# Fitting a minibinder to a hydrophobic patch on an MD-2-related protein

How does a small helical protein hold on to a surface made largely of leucines, prolines and aromatic rings, many of them on loops? Such a site offers plenty of nonpolar area to bury, but few polar side chains to set a partner's orientation. That was the problem posed by this MD-2-related lipid-recognition domain-containing protein from Drosophilinae.

Target sequence: MWLQLGLWMLLLEAAHARLLKFTNVKCLELPTNAGFCRYDYCRLKVVRRNQVELSLKVTLLELPITNLTTRLQCFQRSDGYRPFLYNILFDFCKLMGARKYQLSFERFVFDTIRQHSNFNHTCPWTENYMMVDKFALDINKINMPVPPGVYRLDFTFYAYGIARSLTQVYFEKID

Starting binder: MTEEEQRAAQFLFVLAAIPKDEEAKEIAKEHPEIIENAKRGAKSKGISKPARELLKSAIKRFE

The two are predicted to dock like this:
């Protein structure tokens, strides 16, 4: 009896382990894309328990790009996904060219992705792709500025004022 | 929450993500209006309980 209670207590402590991981991804070419871009791939890969890598690549068919705006919107899952905390429309070109002293959620997100992407220069965007490669969330390295819960981040890209693509990234945070 | 209160909550949450506490606190001092707006936001009906608790914690850290 006492050994079984001790084992239950250890299992309960393990069940409360901190976690930050991707849970799903959806990549959508929007109806108004008009051949501006296409997703080559968009996937999660489970590399081990509670470690999930995001890889995606978008081919850009109209270059150079000098006008790119992004809407970054956060949703929290409760009874469905509801708008939560962040709904930010920003100039992507300006963000990529700005100094790192600007404190904002969009800066935080793209700084977190930067070393696993080609998001390391500003416009004119002359590369025919945008890519994130093998990016995994890690609760010990990334202090995601949301409370514990299940979330979706929507990245809507607008080129020249027209909605082109929507990337939906799902993740879970347990503190 | 008003838009002003929401922006204050967003700012404090991102500020709390900075690893160096000293650096984050120095930035917070440059924006004293943020604490007042965040305190109002923490009392509003439009914030979930987990977000309210996180916001209260951030306010206490940076006030």
């Amino acid at each position: 009896m006492w050994l079984q209670l001790g084992l239950w207590m250890l299992l309960l402590e393990a069940a409360h382990a901190r976690l930050l991981k991707f849970t799903n991804v959806k990549c959508l070419e929007l109806p108004t894309n008009a051949g501006f871009c296409r997703y080559d791939y968009c996937r999660l890969k489970v590399v081990r328990r509670n470690q999930v890598e995001l890889s995606l690549k978008v081919t850009l068919l109209e270059l150079p790009i000098t006008n790119l705006t992004t809407r970054l919107q956060c949703f929290q899952r409760s009874d469905g996904y509801r708008p939560f905390l962040y709904n930010i429309l920003f100039d992507f070109c300006k963000l990529m060219g700005a100094r790192k002293y600007q404190l904002s959620f969009e800066r935080f997100v793209f700084d977190t992705i930067r070393q696993h992407s080609n998001f390391n220069h500003t416009c004119p965007w002359t590369e025919n792709y945008m890519m994130v490669d093998k990016f995994a969330l890690d609760i010990n390295k990334i202090n995601m500025p949301v409370p514990p819960g299940v979330y979706r981040l929507d990245f809507t890209f607008y080129a020249y004022g027209i909605a082109r693509s929507l990337t939906q990234v799902y993740f879970e945070k347990i503190d | 929450m008003t838009e002003e209160e929401q922006r204050a909550a967003q700012f404090l949450f991102v500020l709390a993500a900075i690893p160096k506490d000293e650096e984050a606190k120095e930035i917070a001092k440059e924006h004293p209006e943020i604490i007042e707006n965040a305190k109002r936001g923490a009392k509003s009906k439009g914030i979930s309980k987990p977000a309210r608790e996180l916001l209260k914690s951030a306010i206490k850290r940076f006030e």

None of these binders was made or assayed, so every structure and binding effect is a prediction. Each candidate was built on the best design so far. Below, residues numbered up to 63 are the binder's, and higher numbers are the target's.

## F11E

Binder F11, on helix 1, rested against target L103. Glutamate here was predicted to strengthen binding greatly, and was carried forward. E11 still touched L103, while binder R7 gained a salt bridge to target E106. Perhaps the ring was unnecessary, and removing it let the helix settle differently.

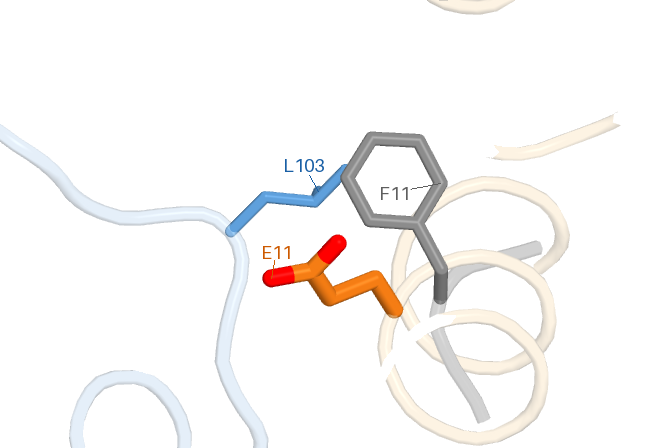
F11E beside target L103, with the old side chain in gray, the new one in orange and the target's residues in blue. In every panel, a dashed line is a polar contact in that particular model; the text goes by what most predictions agree on, which may be fewer bonds.

## P19Y

P19 sat in a binder loop, without lasting contact with the target. The calculation strongly disfavored tyrosine. Although Y19 reached target Y101, Q10 left I88 and F13 left Y86. The rigid proline may have helped position helix 1.

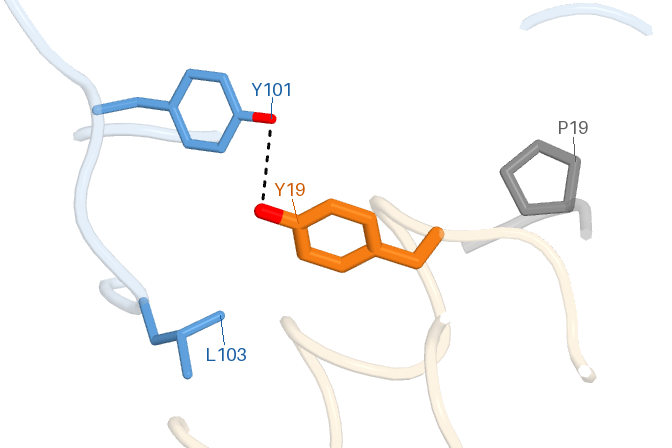
P19Y near target Y101 and L103, with the old binder laid onto the new pose.

## Q10I and L54W

Q10 on helix 1 lay against target Y86 and I88, and L54 on helix 4 against L85 and P147. Together these mutations were predicted to weaken binding sharply. I10 added S104 and F105, W54 traded L85 for V146, and the binder shifted. Branching or bulk may have spoiled the fit, but neither mutation was tried alone.

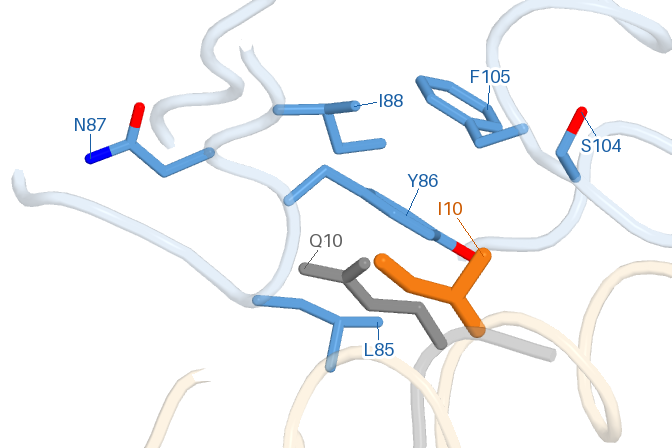
Q10I among target L85, Y86, N87, I88, S104 and F105.

## V14M

V14, on helix 1, nestled against target L103 and F105. Methionine was heavily disfavored by the calculation. It kept both partners and added S104, F108 and P145, so the contacts alone did not explain the result.

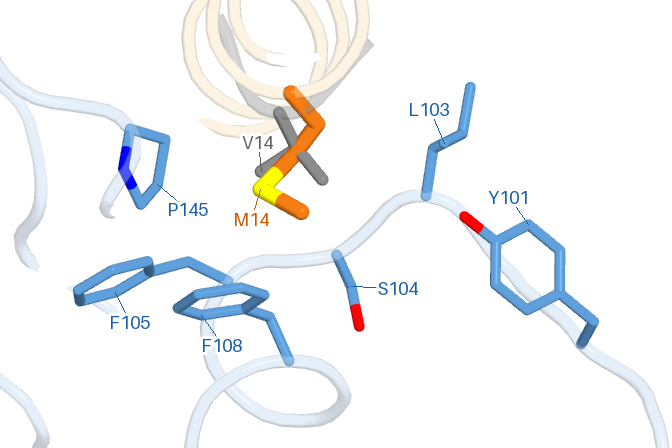
V14M with target L103, S104, F105, F108 and P145.

## V14Y

This candidate put tyrosine in place of the same valine beside L103 and F105. Predicted binding weakened greatly, and the binder could not be placed reliably. Taken with methionine, this suggested that the position suited a compact side chain.

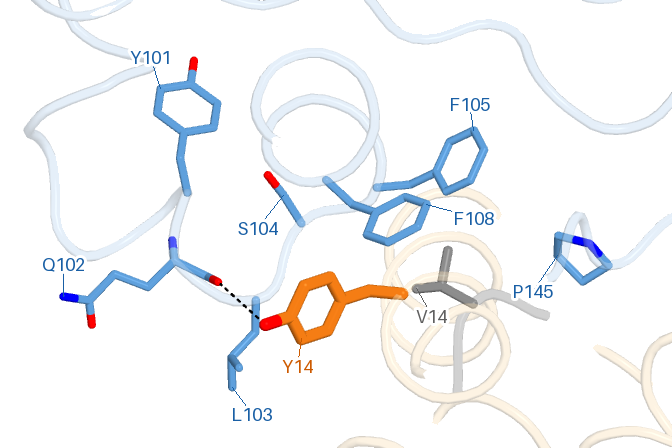
V14Y near target Y101, L103, F105, F108 and P145.

## R7K and I34F

R7 formed the salt bridge to target E106, while I34 on helix 3 only grazed L103. The calculation strongly disfavored the pair and gave no dependable binding geometry. Lysine's shorter reach or crowding by the new ring could have been responsible.

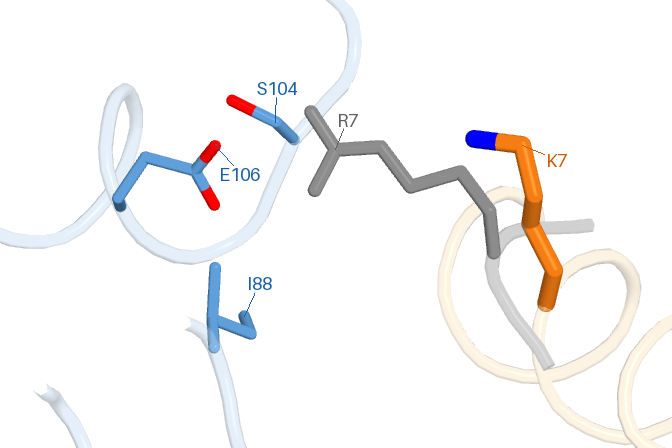
R7K with target I88, S104 and E106.

## F13R, P50I and L54R

F13 on helix 1 covered target L85 and Y86. On helix 4, P50 brushed F84, and L54 met L85 and P147. The combination was predicted to weaken binding severely, and left the binder's placement uncertain. Bringing two charges onto nonpolar surface was a plausible cause.

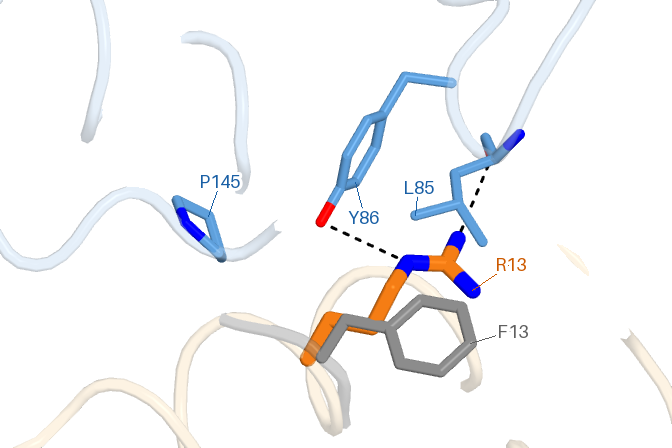
F13R beside target L85, Y86 and P145.

## R7K and A51Y

Lysine again replaced the arginine paired with E106, and tyrosine replaced A51, which skimmed target F84 and L85 from helix 4. This candidate was disfavored by the calculation. Y51 leaned on L85, but K7 held no stable contact. The lost salt bridge probably mattered, although the tyrosine may also have contributed.

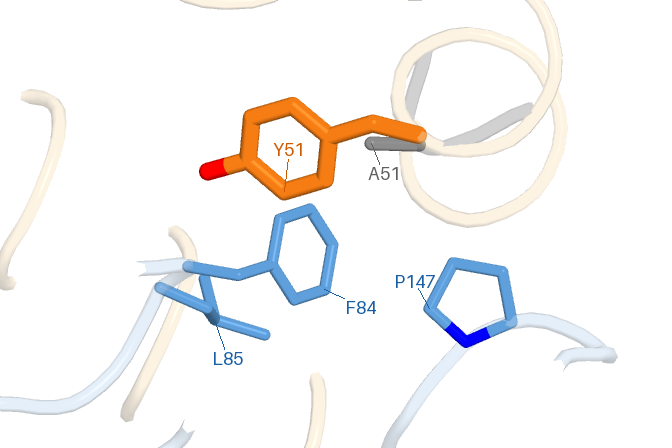
A51Y near target F84, L85 and P147, with the old binder superposed on the new pose.

## L54A

L54 spanned target L85 and P147. Trimming it to alanine was predicted to weaken binding. A54 scarcely reached P147, and F13 lost Y86, suggesting that leucine's length helped seat the binder.

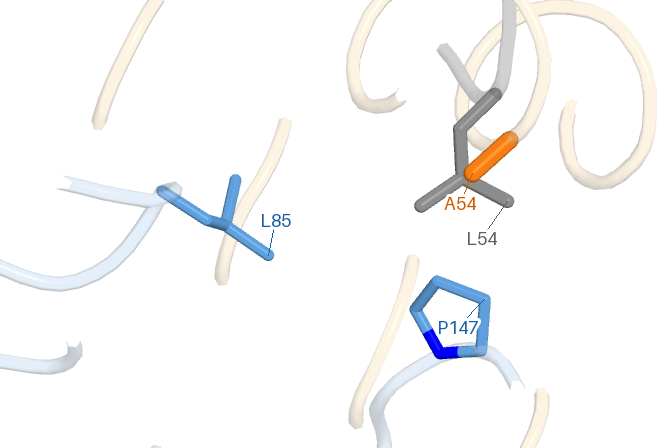
L54A with target L85 and P147.

## F13I and A17H

F13 touched target L85 and Y86, while A17, a turn along helix 1, met N143 and P145 and made a backbone hydrogen bond to N143. The calculation favored this pair, which joined F11E in the best design so far. I13 contacted L85 and P145, and H17 kept alanine's interactions. Binder I27 and H31 also reached target Y101 and L103, respectively, so the benefit may have come from a broader interface.

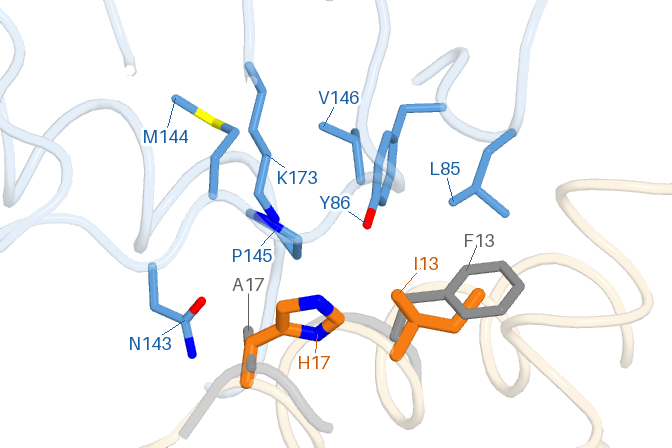
F13I and A17H among target L85, Y86, N143, M144, P145 and V146.

## Q10G, I13F and H17A

Glycine replaced Q10, which hydrogen-bonded to the L85 backbone and lay against Y86 and I88. I13, on L85 and P145, and H17, on N143 and P145, reverted to their starting identities. These mutations were predicted to strengthen binding, and all were kept.

The binder shifted, and F13 now sat among target F105, F108, M144, P145 and V146. A17 added F108, Q6 hydrogen-bonded to the N87 backbone, and G10 only brushed Y86 and F105. Since this sequence differed from the F11E candidate by Q10G alone, removing that side chain probably made room for the new arrangement.

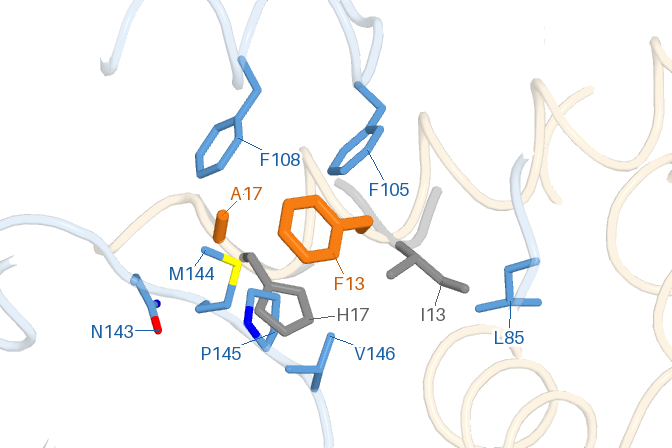
I13F and H17A with target L85, F105, F108, N143, M144, P145 and V146.

## Q6Y and A9I

On helix 1, Q6 bonded to the N87 backbone and touched I88, while A9 grazed L85. The calculation disfavored the double mutation. Y6 spread over L85, Y86 and N87, and I9 met L85, but the added packing apparently did not repay the losses, including glutamine's hydrogen bond.

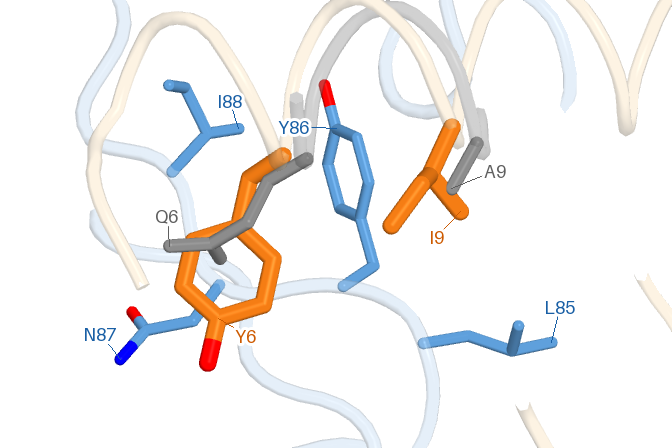
Q6Y and A9I along target L85, Y86, N87 and I88.

## E11F, L15Y and A17K

E11 and L15 both contacted target L103, and A17 fitted against F108, N143 and P145. A large weakening of binding was predicted for this candidate. Both new rings still met L103, but K17 retained only its packing against N143, without the backbone hydrogen bond. That loss and the return of F11 were both likely contributors.

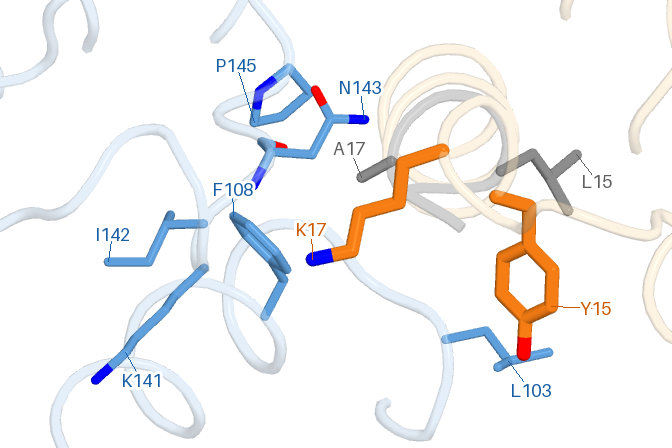
A17K and L15Y near target L103, F108, N143 and P145.

## R7H and A9I

R7 lay across target I88 and paired with E106, while A9 made glancing contact with L85. Mutating both was predicted to weaken binding. H7 hydrogen-bonded to the K100 backbone instead, and I9 hardly engaged L85. Histidine, shorter and mostly neutral, was probably a poor substitute for arginine, though A9I could have shared the blame.

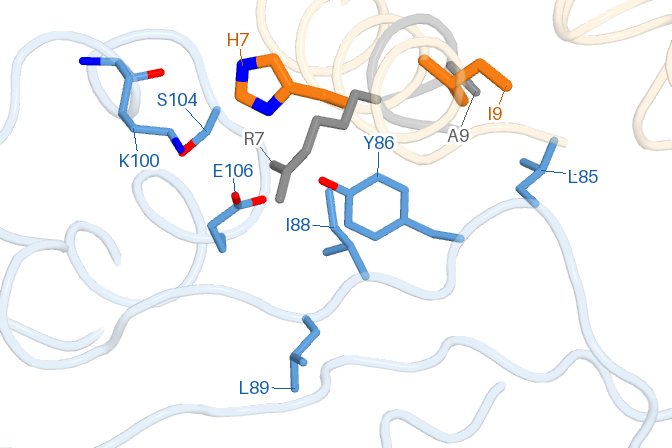
R7H and A9I with target L85, I88, K100 and E106.

## E11G and P50E

E11 rested on target L103, and P50 lightly touched Q76 and F84. Predicted binding was essentially unchanged, and the mutations were not retained. G11 nearly lost L103, while E50 hydrogen-bonded to Q76. Either the effects offset each other, or glutamate at position 11 mattered less than the absence of phenylalanine.

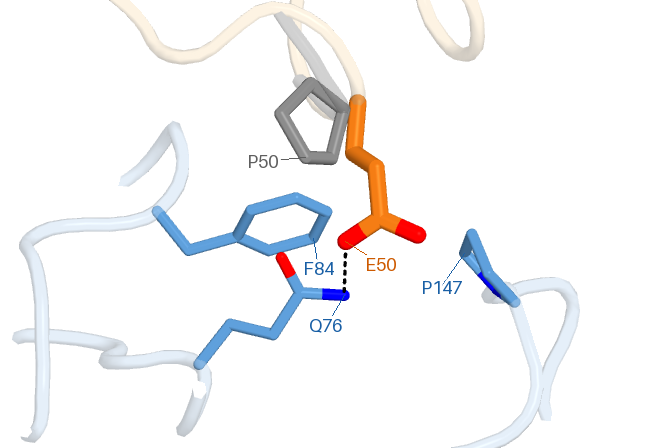
P50E beside target Q76, F84 and P147.

## L54A and L55I

L54 now contacted target F84, V146 and P147, while its neighbor L55 just reached L85. This pair was disfavored by the calculation. I55 settled against L85, but A54 made only faint contacts, and A17 lost its hydrogen bond. As with L54A alone, alanine seemed too short.

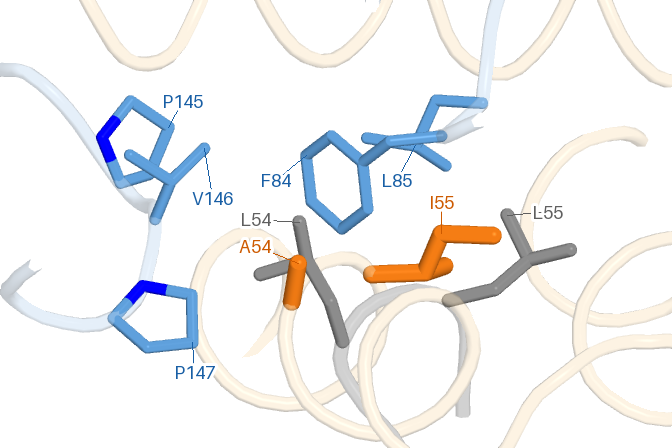
L54A and L55I among target F84, L85, P145, V146 and P147.

## Q6E

Here an acid replaced the glutamine that touched target I88 and bonded to the N87 backbone. The calculation neither favored nor disfavored it, so Q6 stayed. E6 lay against N87 without the hydrogen bond, while A9 and F13 gained Y86. That bond therefore appeared dispensable, at least when other packing could compensate.

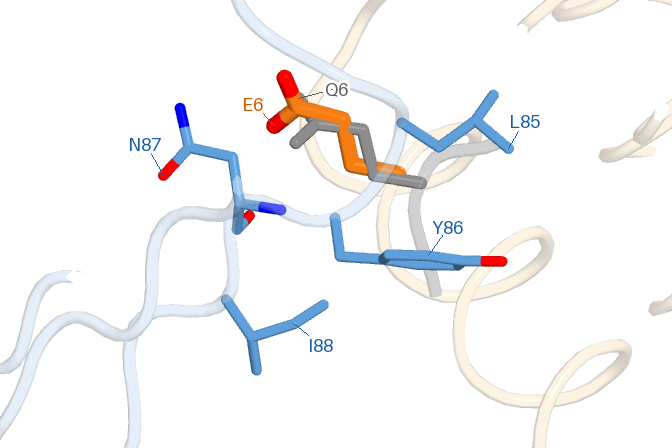
Q6E along target L85, Y86, N87 and I88.

## What this target wants from a binder

The best design overall came from the Q10G, I13F and H17A candidate. It differed from the start only by Q10G and F11E, was predicted to bind far more strongly, and had a confidently modelled interface.

Final sequence: MTEEEQRAAGELFVLAAIPKDEEAKEIAKEHPEIIENAKRGAKSKGISKPARELLKSAIKRFE

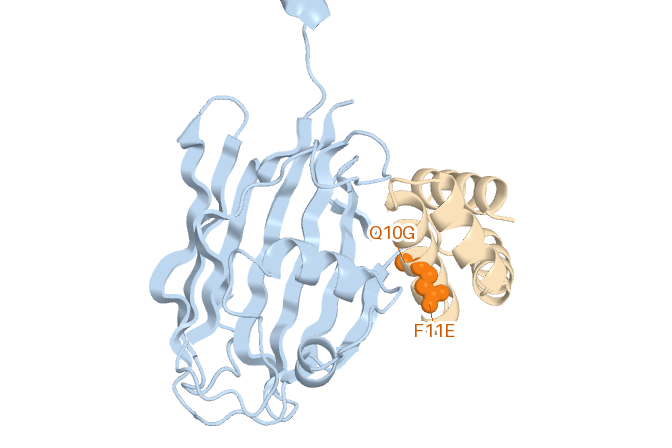
The final complex, with the target pale blue, the binder pale orange, and the Q10G and F11E sites marked by orange spheres.

The predictions favored an interface carried by helix 1 and supported by helix 4. Its nonpolar core was an aromatic F13 among target F105, F108 and M144 to V146, a compact V14 against L103, and L54 reaching F84, V146 and P147. Polar anchoring came from R7 paired with E106 and from a backbone hydrogen bond between position 17 and N143, which alanine and histidine both supported. Glycine was preferred at position 10, and glutamate over phenylalanine at 11.

The calculation disfavored larger residues at 14, alanine at 54 and tyrosine in place of P19. Less certainly, because the mutations came in groups, it argued against replacing R7 or putting positive charges at 13, 17 or 54. On this hydrophobic surface, the fit of a side chain seemed to count for more than added nonpolar bulk.